The target is a *Paenibacillus* protein containing an integron cassette VCH-CASS1 domain, and the sequence here may cover just one domain. Its binding site spans a helix face, neighboring strands and nearby loops, and our binder is a 124-residue nanobody. Every structure and outcome below is computed rather than measured.

Target sequence: MIVLTNSDQMREYLRGVLARAGHHAQNVEACIMALFGGVIAYKDKGTHLEVKEHDGDMKNVLRAQIKGKRYAFTYNHDGQCIEMREDSTRGSVKVSFDDNWTLSRIRTLFASL

Starting nanobody: EVQLVESGGGLVQPGGSLRLSCAASRFDNEYPFYYWVRQAPGKGLEWVSEILVYGDLTKYPDSVKGRFTISRDNAKNTLYLQMNSLRPEDTAVYYCAANRGNSDPRISGDYDYRGQGTLVTVSS

Structure prediction before any mutation:
């Protein structure tokens, strides 16, 4: 996992995720923006976002701590959704998101974590 | 597909209490929003509680706030509605419902899944 410590690193991560979604995951393009904003807005103060990188390629995996608990966000190609998993990519799926989610419902979810 | 089965309804006097249960086939990751809704005779659906099954948010309309409490037991895939200080106007069929994040069913009136309901009658 790579720690995102500044806005340039977050910019590079987000740009990469959006570029890959445009080619491989069009059903989640809109919710990527909303989820990234939600994670930044609700993550615990003083903690950093972590992203998975493997052999020079960024994976579509983001980890954040929210209210003392870790969550991993990862793309499920077969389900055409972004999964919020407990703790890591090996954790149980808690919520699945796609572009059919409204911003209001996403905000409600993050506020309740 | 989420299957929901309500139980615990019955006849109770004003001021009394009841606890409703809703057995879900599973708490599905696509349907994280759960509800108790009710329908009084000749009226539309009214939401009476909202809960997120993977979080701490609960919500109630003013008509039941302070009297009704929604809760869950994720190990048993079960929701509960504790109803206290019951009034004749609480008489209704109560349904457990589940929804995904594509709409707010408290506004649209359209719930993705709903059980068969359980009747609560509050009368002397």
């Amino acid at each position: 996992m790579i720690v995102l410590t500044n806005s340039d690193q977050m910019r590079e991560y987000l740009r990469g995720v959006l570029a890959r979604a445009g080619h491989h995951a069009q059903n989640v393009e809109a919710c990527i923006m909303a989820l990234f904003g939600g994670v930044i807005a609700y993550k615990d103060k003083g903690t950093h976002l972590e992203v998975k990188e493997h052999d020079g390629d960024m994976k579509n995996v983001l980890r954040a701590q929210i209210k003392g608990k870790r969550y991993a966000f990862t793309y499920n190609h077969d389900g055409q959704c972004i999964e919020m998993r407990e703790d890591s990519t090996r954790g149980s799926v808690k919520v699945s998101f796609d572009d059919n989610w409204t911003l209001s419902r996403i905000r409600t979810l993050f506020a309740s974590l | 597909e989420v299957q929901l089965v309500e139980s615990g309804g019955g006849l109770v006097q004003p001021g009394g209490s009841l606890r409703l249960s809703c057995a879900a086939s599973r708490f599905d990751n696509e349907y994280p929003f759960y509800y108790w809704v009710r329908q009084a005779p000749g009226k539309g659906l009214e939401w009476v509680s909202e809960i997120l099954v993977y979080g701490d948010l609960t919500k109630y309309p003013d008509s039941v706030k302070g009297r009704f409490t929604i809760s869950r037991d994720n190990a048993k895939n079960t929701l509960y509605l504790q109803m206290n200080s019951l009034r004749p106007e609480d008489t209704a069929v109560y349904y457990c419902a589940a929804n995904r994040g594509n709409s707010d069913p408290r506004i649209s009136g359209d719930y993705d899944y709903r059980g068969q309901g359980t009747l609560v009658t509050v009368s002397s």

Numbering runs sequentially along each chain, without an antibody scheme. At the start, CDR1 lies against target Val93, Val95, Ser96 and Trp101, CDR2 reaches target Lys94, Thr108 and Ser112, and CDR3 meets target Asn100 and Thr102. All three loops approach target Arg105. Each round edits the parent, the best nanobody so far, and is compared with it.

Round 1 is p.Pro32Leu, computed to give much weaker binding. In the parent, CDR1 Pro32 rests against target Trp101, while the variant cannot be placed reliably. Proline's compact ring may both fit the indole and hold the loop in shape.

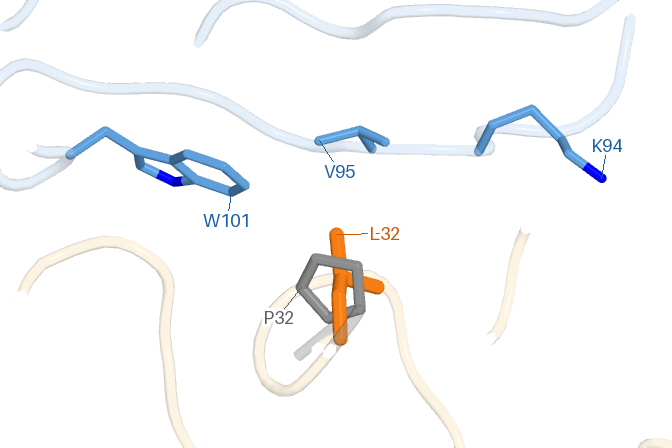
The p.Pro32Leu edit, with the old side chain gray, the new one orange, and target Lys94, Val95 and Trp101 blue. These views use one predicted model apiece and draw its polar contacts as dashes; the discussion ignores those that don't recur across predictions.

Here's my read on round 2, p.Gly101Phe: probably a large loss in predicted affinity. CDR3 Gly101 makes a backbone hydrogen bond with target Thr102, and with phenylalanine no dependable complex emerges. Such a close backbone approach plausibly leaves little room for a side chain.

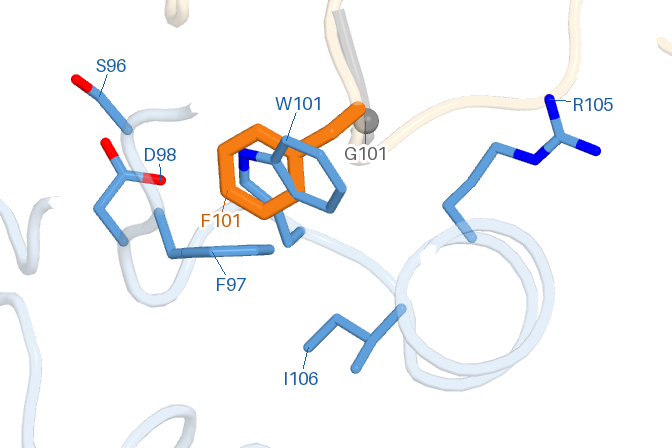
The p.Gly101Phe variant laid onto the parent's pose, near target Phe97, Trp101 and Arg105.

In round 3, the p.Tyr54Glu variant is predicted to bind less strongly than the parent. CDR2 Tyr54 lies against target Lys94, and the variant's placement is uncertain. Although glutamate could pair with lysine, the result suggests that nonpolar contact matters more here.

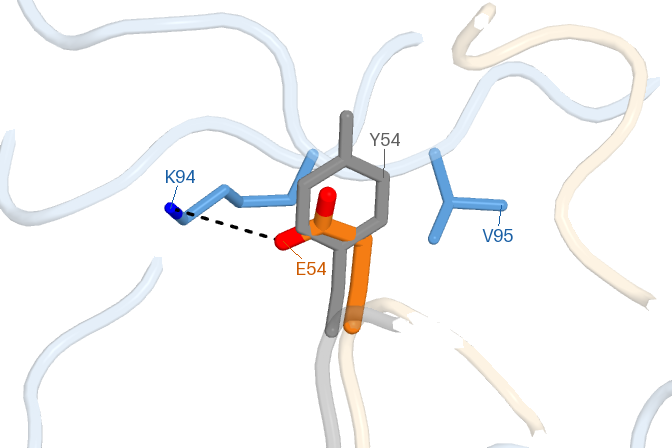
The p.Tyr54Glu edit beside target Lys94 and Val95.

Computed for round 4, p.Tyr54Glu/p.Asp104Glu: much weaker binding. The parent's CDR3 Asp104 forms a salt bridge with target Arg105, and the variant has no trustworthy pose. Since the pair fares worse than p.Tyr54Glu alone, the longer acid at 104 may fit that bridge poorly despite keeping its charge.

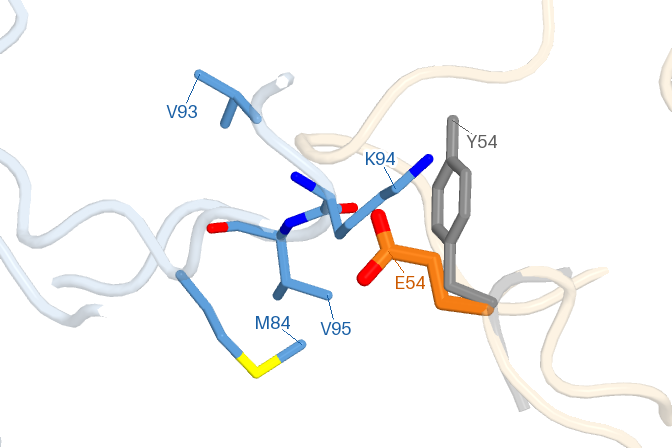
The p.Tyr54Glu edit, overlaid on the parent's pose, with target Met84, Val93, Lys94 and Val95.

My read on round 5, p.Ser103Tyr/p.Arg106Glu, is a large predicted loss in affinity. In CDR3, Ser103 only grazes target Thr102 and Arg105, while binder Arg106 puts a like charge near that arginine. Reversing the charge could in principle relieve repulsion, but the variant's geometry is unresolved, and the contacts do not explain the loss.

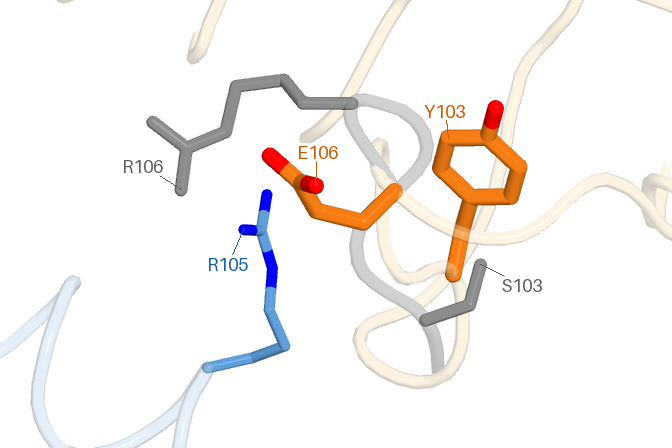
The p.Ser103Tyr/p.Arg106Glu edits around target Arg105.

In round 6, the modelled p.Asn29Trp/p.Phe33Gln variant seems to bind far less strongly than the parent. CDR1 Asn29 touches target Val93 and Val95 and hydrogen-bonds to target Ser96, while binder Phe33 leans on target Trp101 and Arg105. The variant finds no convincing placement. Added bulk at 29, the missing ring at 33, or both could be responsible.

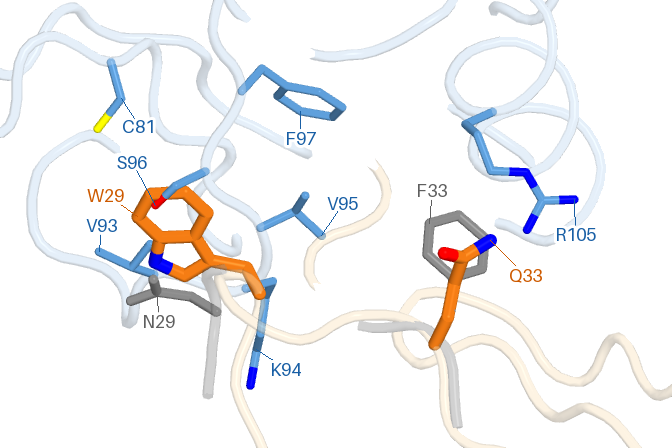
The p.Asn29Trp/p.Phe33Gln variant laid onto the parent's pose, near target Val93, Val95, Ser96 and Arg105.

Computed for round 7, p.Tyr54Val: much tighter binding. Binder Val54 keeps the contact with target Lys94 and adds target Leu113. Elsewhere, binder Phe33 gains target Thr108, and binder Leu52 gains target Leu109. A compact hydrophobic side chain probably lets CDR2 settle closer to the helix. This variant becomes the parent.

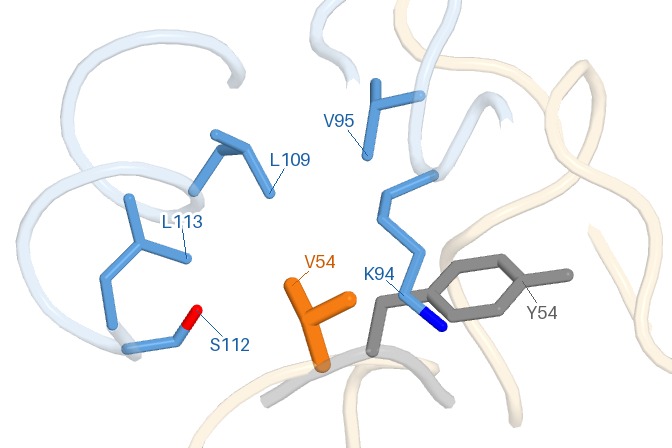
The p.Tyr54Val edit among target Lys94, Val95, Leu109, Ser112 and Leu113.

Here's my read on round 8, p.Gly101Pro: probably a large drop in predicted affinity. Proline keeps the backbone bond to target Thr102 and adds contact with target Asn100 and Trp101, but the nanobody shifts. Binder Leu52 and Leu57 gain contacts, while binder Asn29 loses target Val93, Val95 and its backbone bond to Ser96. The gains apparently cannot repay a loosened hold on the strand.

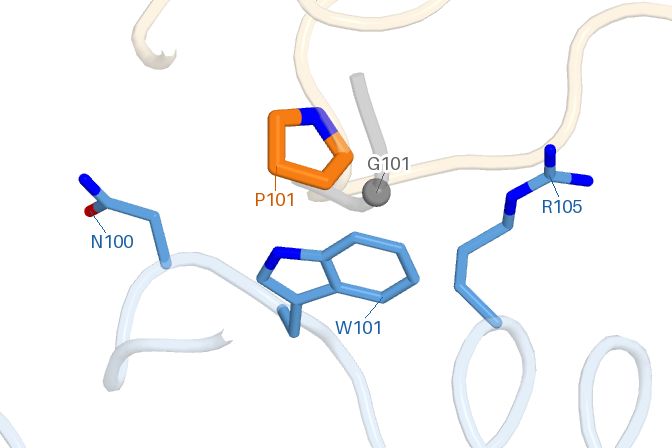
The p.Gly101Pro edit beside target Asn100, Trp101 and Arg105.

In round 9, the p.Val54Ile/p.Asp104Ile variant is expected to bind far less strongly than the parent. Binder Val54 contacts target Lys94 and Leu113, and binder Asp104 pairs with target Arg105. Isoleucine cannot form that salt bridge and might crowd position 54, but with two edits and no reliable structure, we cannot divide the blame.

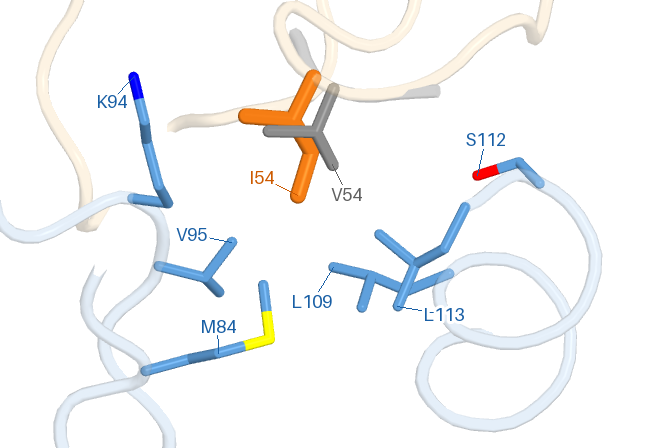
The p.Val54Ile edit among target Met84, Lys94, Val95 and Leu113.

Computed for round 10, p.Phe33Arg/p.Leu57Ile: much weaker binding. The parent's Phe33 touches target Trp101, Arg105 and Thr108, and its CDR2 Leu57 meets target Ala111 and Ser112. The variant's pose is uncertain. A positive charge beside target Arg105 is a plausible cost, though neither edit is tested alone.

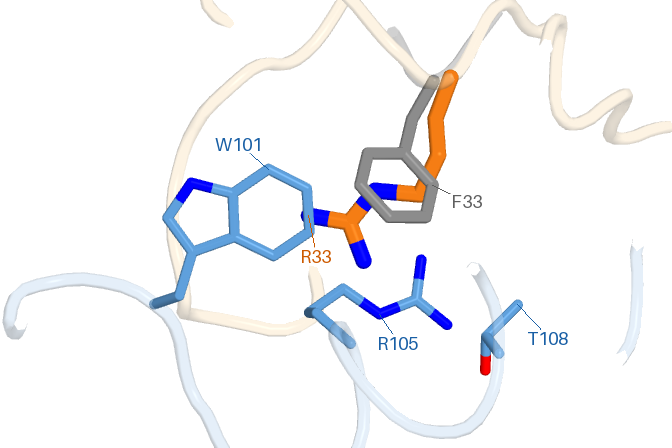
The p.Phe33Arg edit, overlaid on the parent's pose, with target Trp101, Arg105 and Thr108.

My read on round 11, p.Glu30His, is a probable gain in predicted affinity. CDR1 Glu30 hardly reaches target Ser96, whereas histidine rests against both that serine and target Cys81. Its flat ring may cover the strand surface better than a flexible acid does. We carry His30 forward.

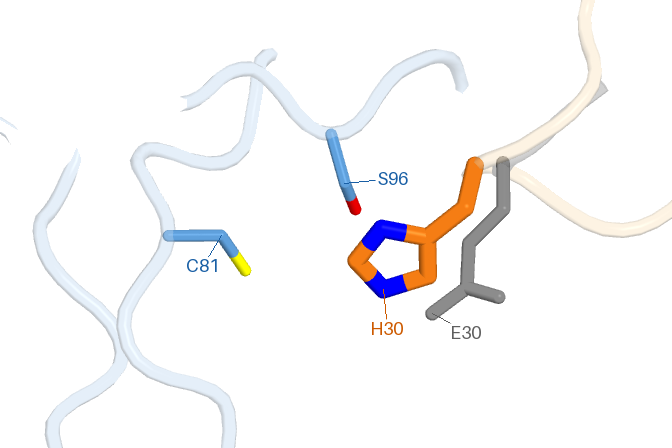
The p.Glu30His edit beside target Cys81 and Ser96.

In round 12, the modelled p.Val53Glu/p.Gly101Leu variant seems to bind far less strongly than the parent. CDR2 Val53 only brushes target Lys94, while binder Gly101 bonds to the backbone of target Thr102. No dependable complex results. Crowding at 101 would fit the earlier edits there, although the new glutamate may contribute.

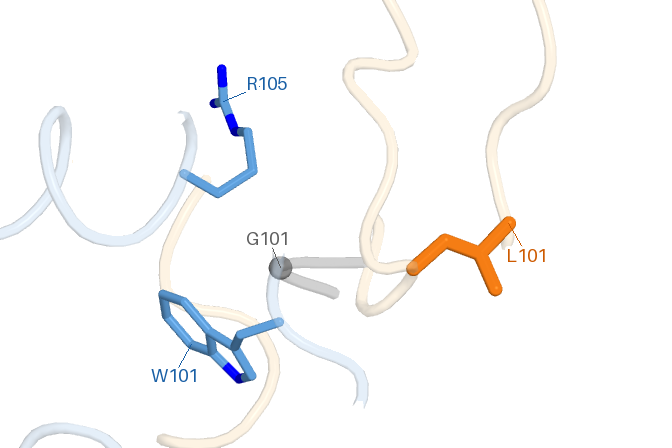
The p.Gly101Leu edit, overlaid on the parent's pose, with target Trp101 and Arg105.

Computed for round 13, p.Asn29Ser/p.Asp56Ser: tighter binding. Binder Ser29 retains target Val93, Val95 and the backbone bond to Ser96. It gives up target Lys94 but makes a further hydrogen bond to target Ser96, which asparagine lacks in this parent. In CDR2, Ser56 preserves the aspartate's backbone bond to target Ser112. Either edit could supply the benefit, and both enter the parent.

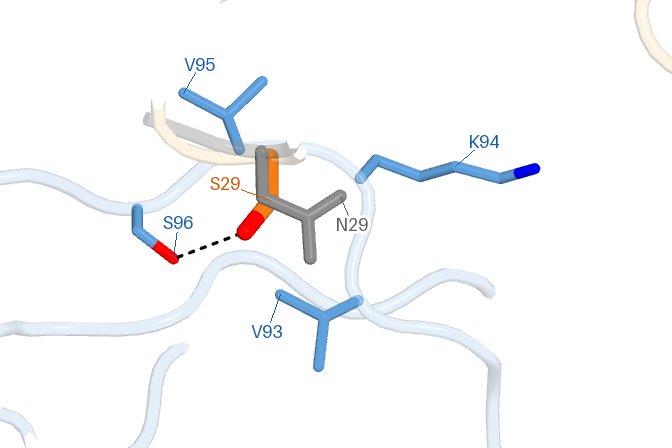
The p.Asn29Ser edit along target Val93, Lys94, Val95 and Ser96.

Here's my read on round 14, p.Arg106Lys: probably no real difference in predicted affinity. Lysine leaves a positive charge near target Arg105, so any repulsion presumably persists. Binder Val54 loses contact with target Val95 at no evident cost. The parent stays.

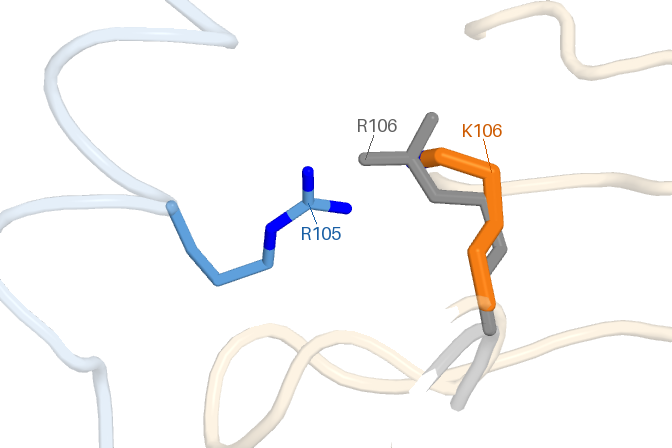
The p.Arg106Lys edit near target Arg105.

In round 15, the modelled p.Asn102Phe variant seems to bind about as strongly as the parent. CDR3 Asn102 touches target Asn100, and phenylalanine also reaches target Trp101. Extra contact does not always bring a benefit, and we keep the asparagine.

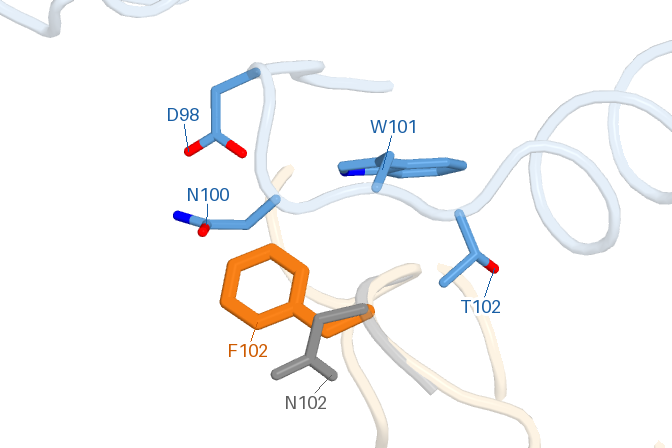
The p.Asn102Phe edit beside target Asp98, Asn100, Trp101 and Thr102.

Computed for round 16, p.Val54Tyr/p.Tyr111Phe: weaker binding. The parent's Val54 nestles among target Met84, Lys94, Val95 and Leu113, of which tyrosine keeps only Lys94. CDR3 position 111 has no consistent target contact with either side chain. Together with round 7, this points to position 54 as the likely cause.

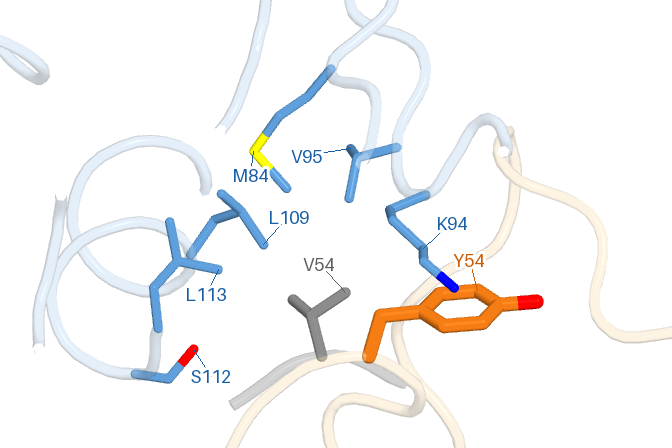
The p.Val54Tyr edit among target Met84, Lys94, Val95 and Leu113.

The best design of the series is therefore the round 13 variant, p.Asn29Ser/p.Glu30His/p.Tyr54Val/p.Asp56Ser. It has a confidently modelled interface and is predicted to bind much more tightly than the start.

Its sequence: EVQLVESGGGLVQPGGSLRLSCAASRFDSHYPFYYWVRQAPGKGLEWVSEILVVGSLTKYPDSVKGRFTISRDNAKNTLYLQMNSLRPEDTAVYYCAANRGNSDPRISGDYDYRGQGTLVTVSS

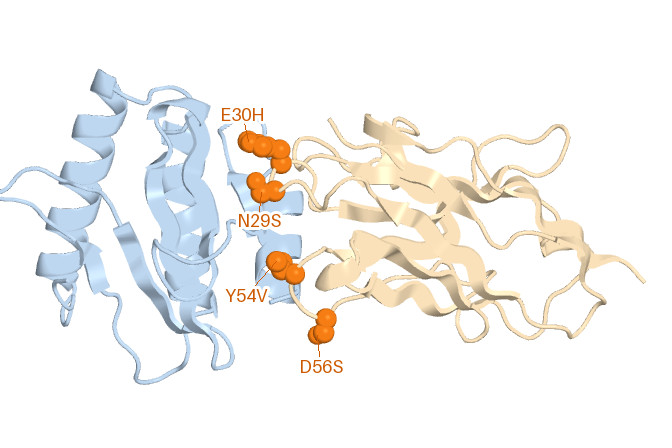
The whole final complex, with the target pale blue, the binder pale orange, and side chains that differ from the start as orange spheres.

Against this target, the predictions favor a compact hydrophobic residue at binder position 54, facing target Met84, Lys94, Val95 and Leu113, with valine preferred over tyrosine or glutamate. Beside it, binder Leu52 and Leu57 cover the helix. Along the target strand bearing Ser96, they favor histidine at binder position 30 and a small hydrogen-bonding residue at 29, although Ser29 is supported only together with Ser56, whose backbone bonds to target Ser112.

They also favor keeping the rings of binder Pro32 and Phe33 against target Trp101, and surrounding target Arg105 with binder Asp104, Glu50 and Tyr35, the last two untested by edits. Binder positions 102 and 106 each tolerate the one replacement tried alone. The clearest thing to avoid is a side chain at binder Gly101, where the backbone meets target Thr102. Paired edits warn more tentatively against bulk at 29, a polar or positive residue at 33, and replacing the aspartate at 104.